# Designing a minibinder against an Asp23 family protein

The surface covered by this 81-residue minibinder belongs to an Asp23 family protein from Anoxybacillus. It comprises an exposed strand edge, a neighbouring helix and the loop leading into that helix. Structures and effects on binding alike are computational judgements of a modelled interface, not measurements.

Target sequence: MKGAIRLRRPNAAYSTLMTVAMMCLHERQEIVIDETTVDILLNEGFACTIIITAVMRTSSSIISMCEEMQERIAREIETMTPFKVKHVHIFVKRLIDHQEKNA

Starting binder: MDVLLIVSLDREPNKRRIELRLPPDMSEEEIRILRRLVDEIRRRVRDGRVRYEIIIEWSNGKGSKEVRELEEALKELLKRQ

This is the structural model for those sequences.
């Protein structure tokens, strides 16, 4: 068995963290869930990094939305699992905006 | 549009980073979005509760007048952080 298992084959920890992260993302209507992906990096000592590559609908404060999601995901993971979240990164690959009249 | 914005949270130590990657050609819609992002960043920095590292990258160092004006606004903001 290798000393590190990451993205080669899902394991119970990876699946649990993915489920929690996806639950949090589903709470926000601004997230286009079908076009958003989550990667999870597992480190020794029950540490993890959450990487989100997102398509978002913007109708409000974009940075605030991202930061609220980051904090929410970190809190839920640390509440529901023994993992400690070291990093949460959100890569916004596309923003979908509905054109306003004076856009 | 490729990756436009990176919002990063490091929790130990507690650090926040915002990275804007600006294409050379921006539509009017994209410029509107950028303007809103700049305004939001300005408010957060002036609030002063969180220190941000802000990184702006241009694909070739050129942009429209509007984009350059927004970049200058962000540079001034960084000088006061």
């Amino acid at each position: 068995m290798k000393g590190a298992i990451r993205l080669r084959r899902p394991n119970a920890a990876y699946s649990t963290l993915m489920t929690v992260a996806m639950m949090c993302l589903h709470e926000r209507q601004e997230i286009v869930i079908d076009e958003t992906t989550v990667d999870i990096l597992l480190n020794e000592g029950f540490a993890c990094t959450i990487i989100i590559t997102a398509v978002m609908r913007t109708s409000s404060s974009i940075i605030s939305m991202c930061e609220e999601m980051q904090e929410r995901i970190a809190r839920e993971i640390e509440t529901m699992t023994p993992f400690k979240v070291k990093h949460v990164h959100i890569f916004v690959k596309r923003l979908i905006d509905h054109q306003e009249k004076n856009a | 549009m490729d990756v436009l914005l990176i919002v990063s949270l490091d929790r130990e130590p507690n650090k926040r980073r915002i990275e804007l990657r600006l294409p050379p050609d921006m539509s009017e819609e994209e410029i509107r979005i950028l303007r809103r992002l700049v305004d939001e960043i300005r408010r957060r920095v002036r609030d002063g509760r969180v220190r941000y590292e802000i990184i702006i990258e241009w694909s070739n160092g050129k942009g429209s007048k509007e984009v350059r004006e927004l970049e200058e606004a962000l540079k001034e903001l960084l000088k006061r952080q």

Initially, the binder's first strand pairs with the target between Lys86 and Val92, while its first helix lies against target Ile62 and Ile63. Each variant carries substitutions in the incumbent, the best binder so far, and is compared with it.

## The paired strand and the target helix

In this binder, I6V boosts predicted binding and gives a new incumbent. Valine, like isoleucine, suits a strand and rests against target Phe91. Elsewhere, binder Ile41 gains contact with target Ile63, so the benefit may come from a subtle resettling.

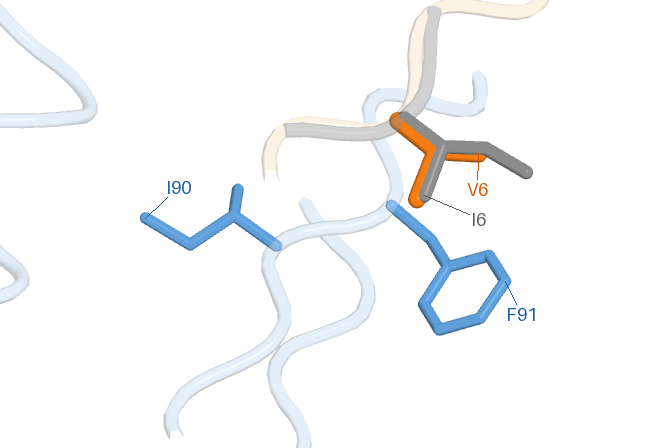
I6V beside target Ile90 and Phe91, with the old side chain gray, the new orange and the target blue. Here and below, any dashes link polar atoms that lie close in one sampled model; some don't hold up in repeat predictions, and the text doesn't count them.

Once S8Q, I18M and E40Q are made, the predicted interaction is severely undermined, and no reliable pose emerges. In the incumbent, binder Ser8 hydrogen-bonds to target His89, and binder Ile18 touches target Ile63. Binder Glu40 bonds to the backbone of target Ile62, Ile63 and Ser64, where a helix begins and exposed amides welcome a carboxylate. Losing that charge could matter, but it is not tested alone.

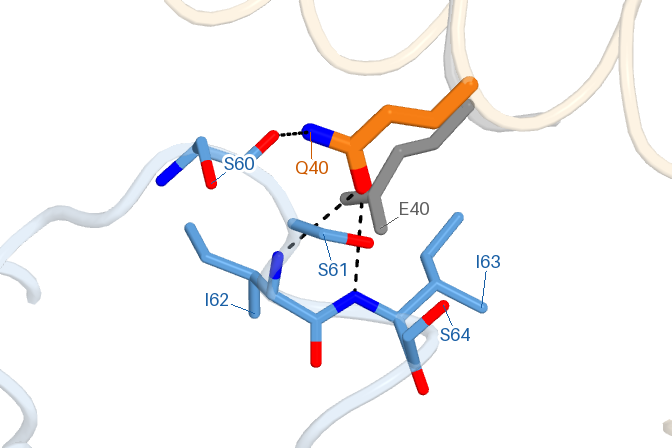
E40Q beside target Ser60 through Ser64.

The V6I, R44L and I56L variant, set against the incumbent, is predicted to be an equivalent binder and is not kept. On the binder's first helix, Leu44 still touches target Ile63 but gives up arginine's hydrogen bond to target Ser64 and salt bridge to target Glu67, suggesting these are dispensable. Binder position 6 still meets target Phe91, and position 56 makes no lasting contact.

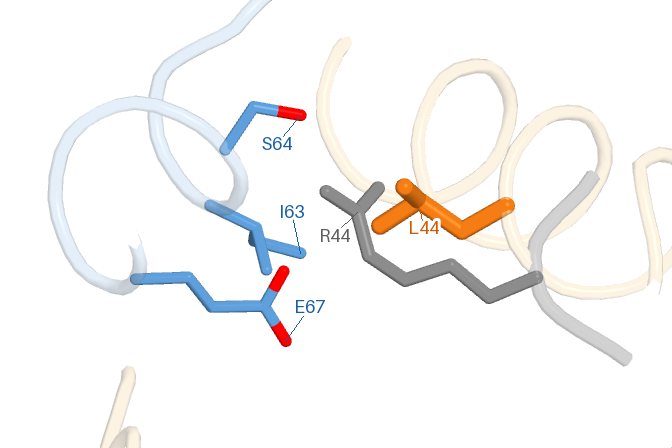
R44L beside target Ile63, Ser64 and Glu67.

The predicted consequence of R11V with E40K is greatly weakened binding, without a dependable pose. Binder Arg11, just past the first strand, had formed a salt bridge with target Glu78 and hydrogen-bonded to the backbone of target Val85. Valine's side chain can do neither, while lysine at 40 brings positive charge to the helix's amides. Either change could be responsible.

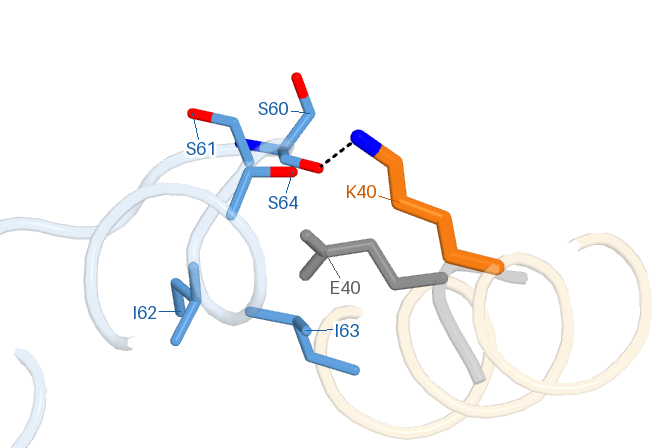
E40K beside target Ser60 through Ser64.

All told, the R17G, E40Y and R44W variant is predicted to bind far more weakly, and its placement is uncertain. Binder Arg17 had only grazed target His89, but glycine may loosen the binder's second strand. The two bulky aromatics may also crowd target Ile63 and Ser64.

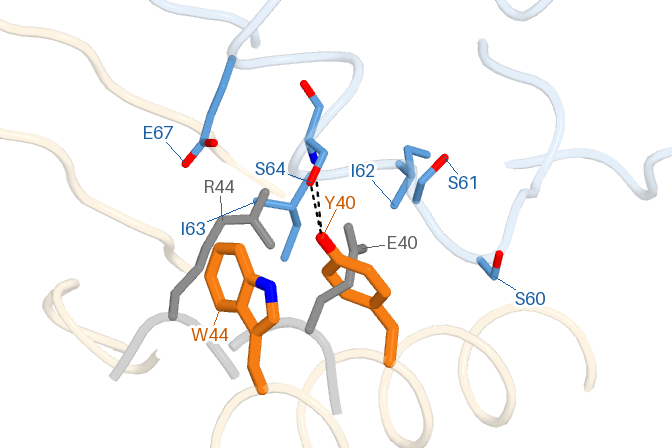
E40Y and R44W beside target Ser60 through Ser64 and Glu67.

The V3E, L5E and E40N variant is expected to bind much less avidly than the incumbent, again without a trustworthy pose. Binder Val3 had brushed the target strand, and binder Leu5 had lain against target Val92, a hydrophobic spot ill-suited to glutamate. Asparagine at 40 is also shorter and uncharged, so the causes cannot be separated.

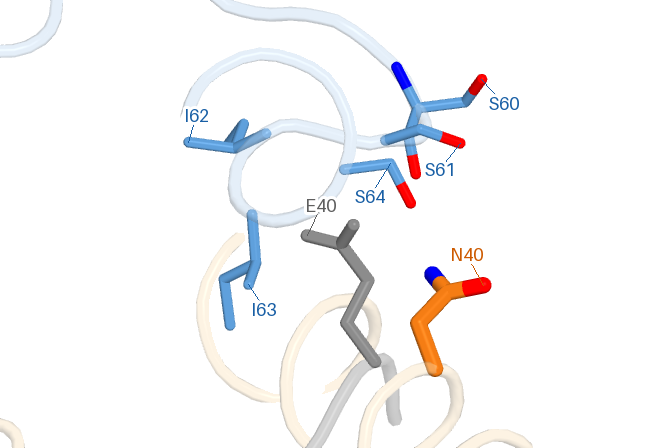
E40N, laid onto the earlier design's pose, beside target Ser60 through Ser64.

## The target loop and strand edge

In this binder, I33G with R36V boosts predicted binding, and the variant becomes the incumbent. On the binder's first helix, Gly33 largely relinquishes isoleucine's contact with target Thr58, while Val36 settles against target Thr58 and Ser60, a loop that arginine had only skimmed. Binder Leu4 gains a backbone bond to target Val92 and contact with target Leu95. Together, the smaller side chains may allow a closer fit.

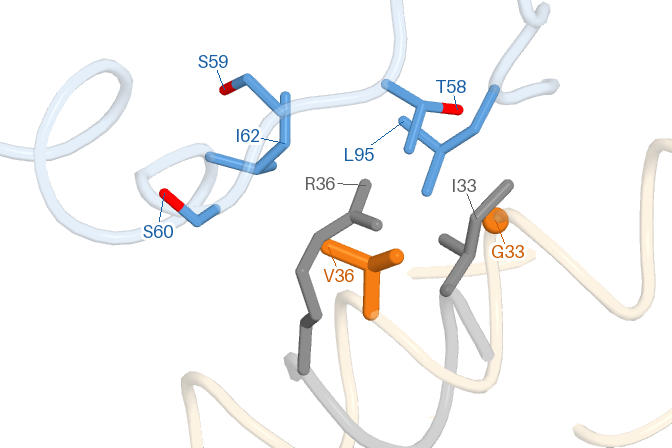
R36V and I33G beside target Thr58, Ser59, Ser60, Ile62 and Leu95.

Once L9W, G33A and R44Y are made, the predicted interaction is undermined. Binder Trp9 keeps leucine's contact with target Gln70 and extends to target Glu71 and Val88. Binder Ala33 reaches target Leu95, while binder Tyr44 keeps target Ile63 but loses the bridge to Glu67. Binder Ser8 also loses its bond to target His89, hinting that added bulk disturbs the paired strand.

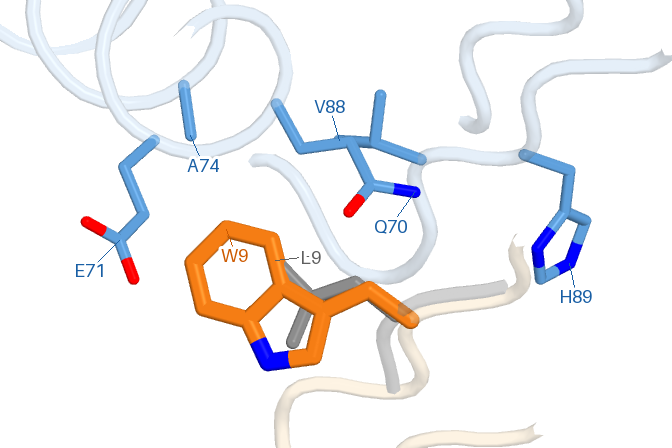
L9W beside target Gln70, Glu71, Ala74, Val88 and His89.

## The acidic face of the target helix

The R16T variant, set against the incumbent, is predicted to be a far weaker binder. From the binder's second strand, Arg16 forms salt bridges with target Glu67 and Glu71; threonine, short and neutral, scarcely reaches Glu67. Because this substitution comes alone, it is good evidence that the acidic patch favors a long, positive side chain.

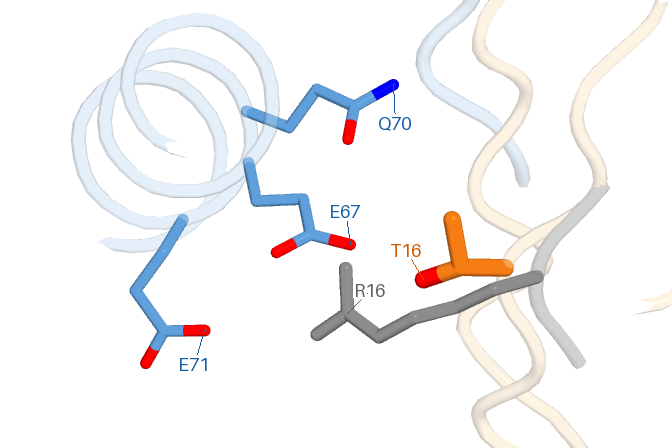
R16T beside target Glu67, Gln70 and Glu71.

## Behind the interface

The predicted consequence of W58E is greatly weakened binding. Neither side chain at this binder loop position holds a contact with the target, yet binder Arg11 loses contacts with target Val85 and Lys86. The tryptophan may support the fold that positions Arg11.

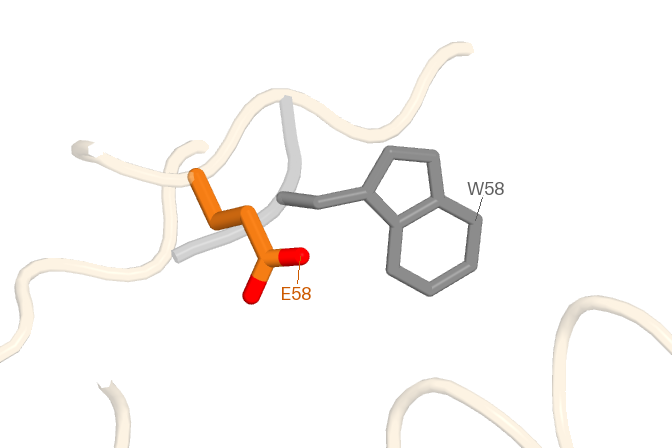
W58E, with no target residue close enough to draw.

All told, the K65E and K75R variant is predicted to bind much more weakly. Both positions lie on the binder's second helix, without steady target contact before or after. K65E reverses a charge, but the contacts offer no explanation.

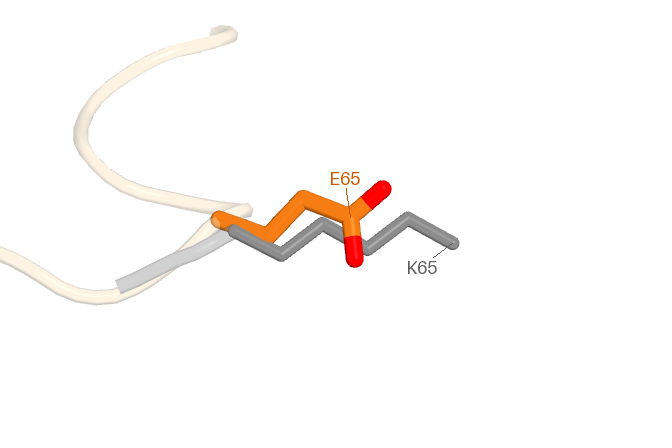
K65E, with no target residue nearby.

The S59P and K79R variant is expected to bind far less avidly than the incumbent. Neither position engages the target, yet binder Ser8, Asp10 and Arg11 lose contacts with target His89, His87 and Ala74, respectively. Proline may distort its loop, although the second-helix substitution could contribute.

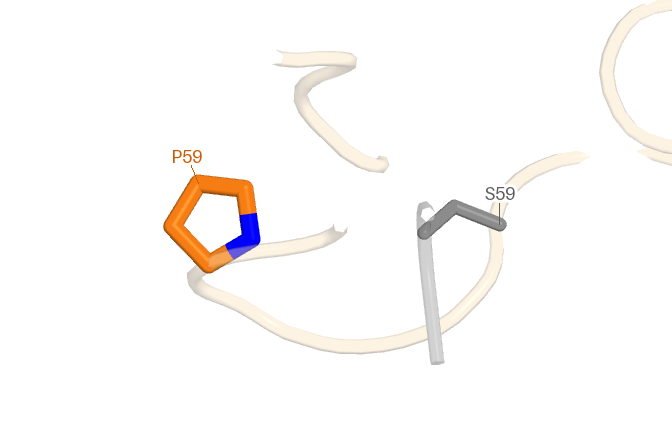
S59P, with the old binder laid onto the new pose and no target residue nearby.

In this binder, L34A with V67I reduces predicted binding. These positions, one in each binder helix, stay clear of the target, but binder Arg16 loses its bridge to target Glu67. Altered packing within the binder is a possible cause.

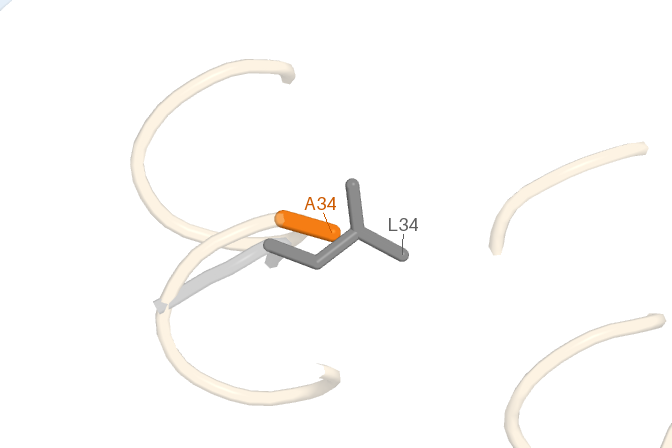
L34A, with no target residue in range.

## The strand pairing and the Ile63 patch

Once L4W, V6F and I41R are made, the predicted interaction is severely undermined and the binder shifts. Binder Trp4 loses leucine's backbone bond to target Val92 and its contact with Leu95, although binder Phe6 reaches target His89 as well as Phe91. Binder Arg41 abandons isoleucine's contact with target Ile63. Both bulk along the strand and charge at a hydrophobic patch are plausible causes.

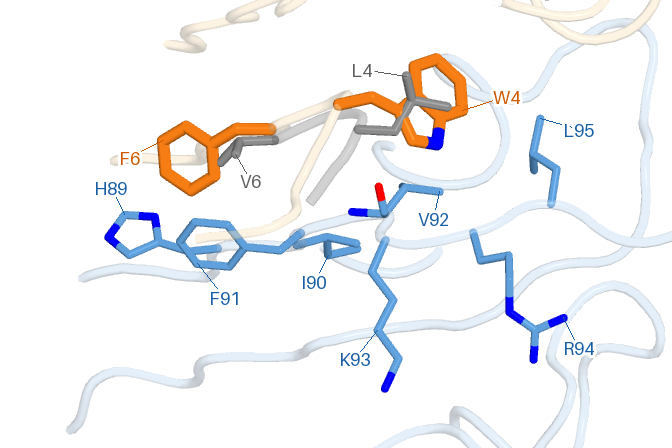
L4W and V6F beside target His89 through Leu95.

The I41L, R44L and V67I variant, set against the incumbent, is predicted to be a stronger binder and replaces it. Both new leucines keep contact with target Ile63, position 44 surrenders its salt bridge, and binder Ile67 stays off the interface. Binder Glu40 gains a hydrogen bond to target Ser64. Aliphatic cover for Ile63 seems favorable, but R44L and V67I have appeared earlier in variants with no gain, so the credit stays with the combination.

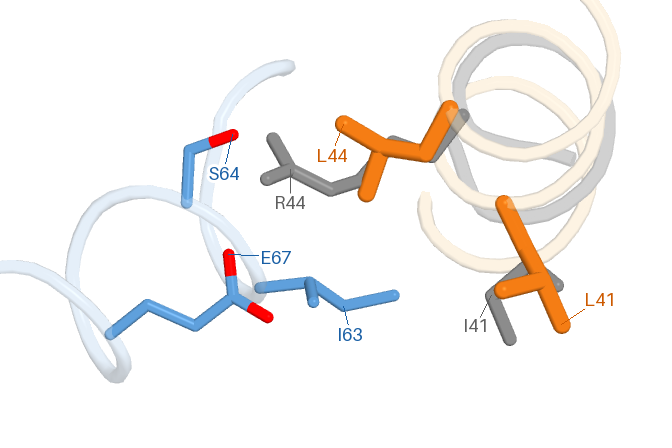
R44L and I41L beside target Ile63, Ser64 and Glu67.

The predicted consequence of I18V, V36L and E40H is preserved binding, so the incumbent stays. Binder Val18 makes firmer contact with target Ile63, and binder Leu36 trades target Thr58 for Ser59. Binder His40 keeps glutamate's bonds to the backbone of target Ile62 and Ile63, and to the Ser64 side chain. In this setting, suitable hydrogen-bond geometry apparently suffices without a negative charge.

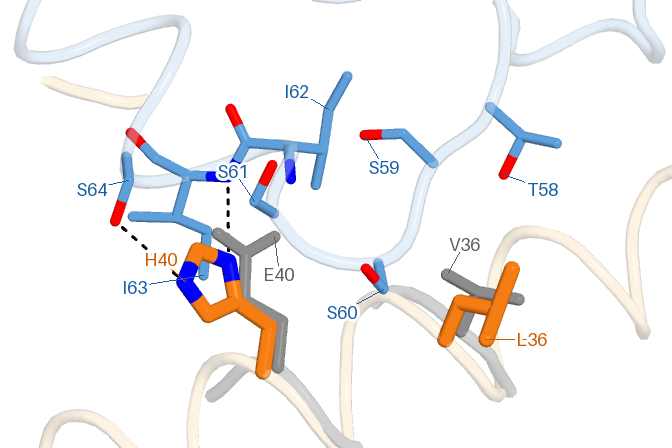
E40H and V36L beside target Thr58 through Ser64.

## The binder's periphery

All told, the K15R variant is predicted to bind no differently and is set aside. This second-strand position keeps its charge and still has no steady target contact. Binder Glu12 loses a salt bridge to target Lys84, apparently at little cost.

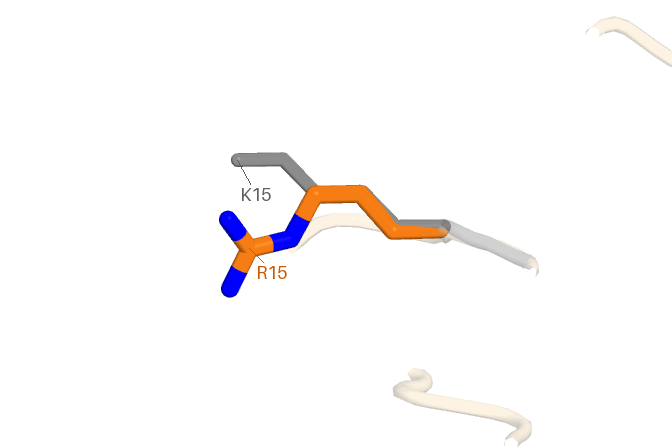
K15R, with no target residue nearby.

The W58E and N60E variant is expected to bind less avidly than the incumbent. Neither loop position contacts the target before or after, and the small losses elsewhere match those seen with K15R, so they explain little. Removing binder Trp58 again accompanies a decline, consistent with a structural role.

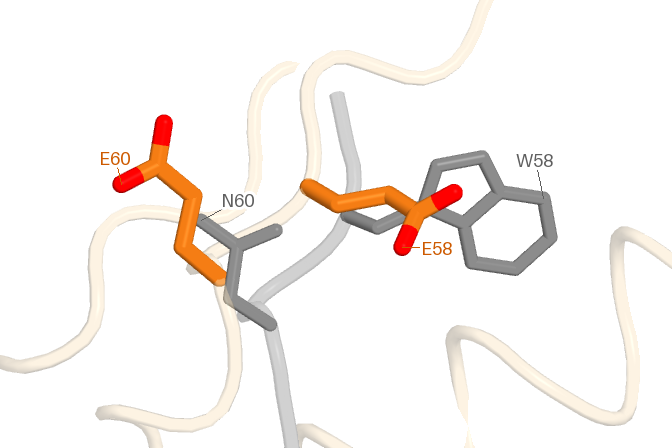
W58E and N60E, with no target residue close enough to draw.

## The whole interface

The best design overall carries I6V, I33G, R36V, I41L, R44L and V67I. Its interface is confidently modelled, and it is predicted to bind far better than the starting design.

Final binder: MDVLLVVSLDREPNKRRIELRLPPDMSEEEIRGLRVLVDELRRLVRDGRVRYEIIIEWSNGKGSKEIRELEEALKELLKRQ

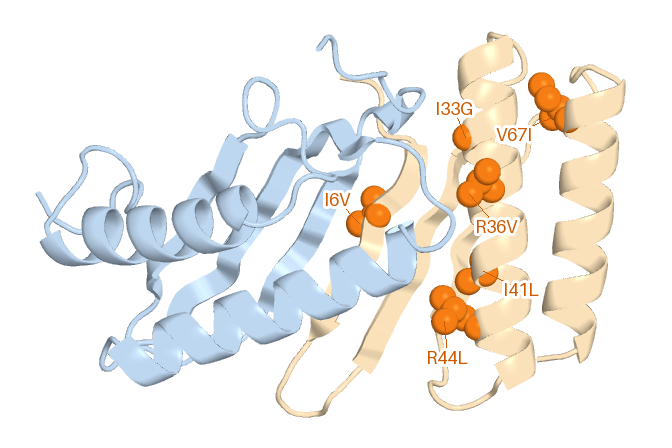
The final complex, with the target pale blue, the binder pale orange and side chains that differ from the start as orange spheres.

The predictions favor a binder whose residues 4 to 9 pair with the target's strand edge, with valine at 6 against target Phe91. They favor arginine at binder 16 for target Glu67 and Glu71 and, less directly, at binder 11 for target Glu78. Binder position 40 appears to need a well-placed hydrogen-bonding side chain, glutamate or histidine, at the start of the target helix. Leucines at binder 41 and 44 suit target Ile63, while small residues at binder 33 and 36 suit the loop around target Thr58.

The predictions disfavor shortening binder Arg16 to threonine or replacing binder Trp58 with glutamate. More tentatively, since these changes come in groups, they disfavor large aromatics along the paired strand and new charges facing target Val92 or Ile63.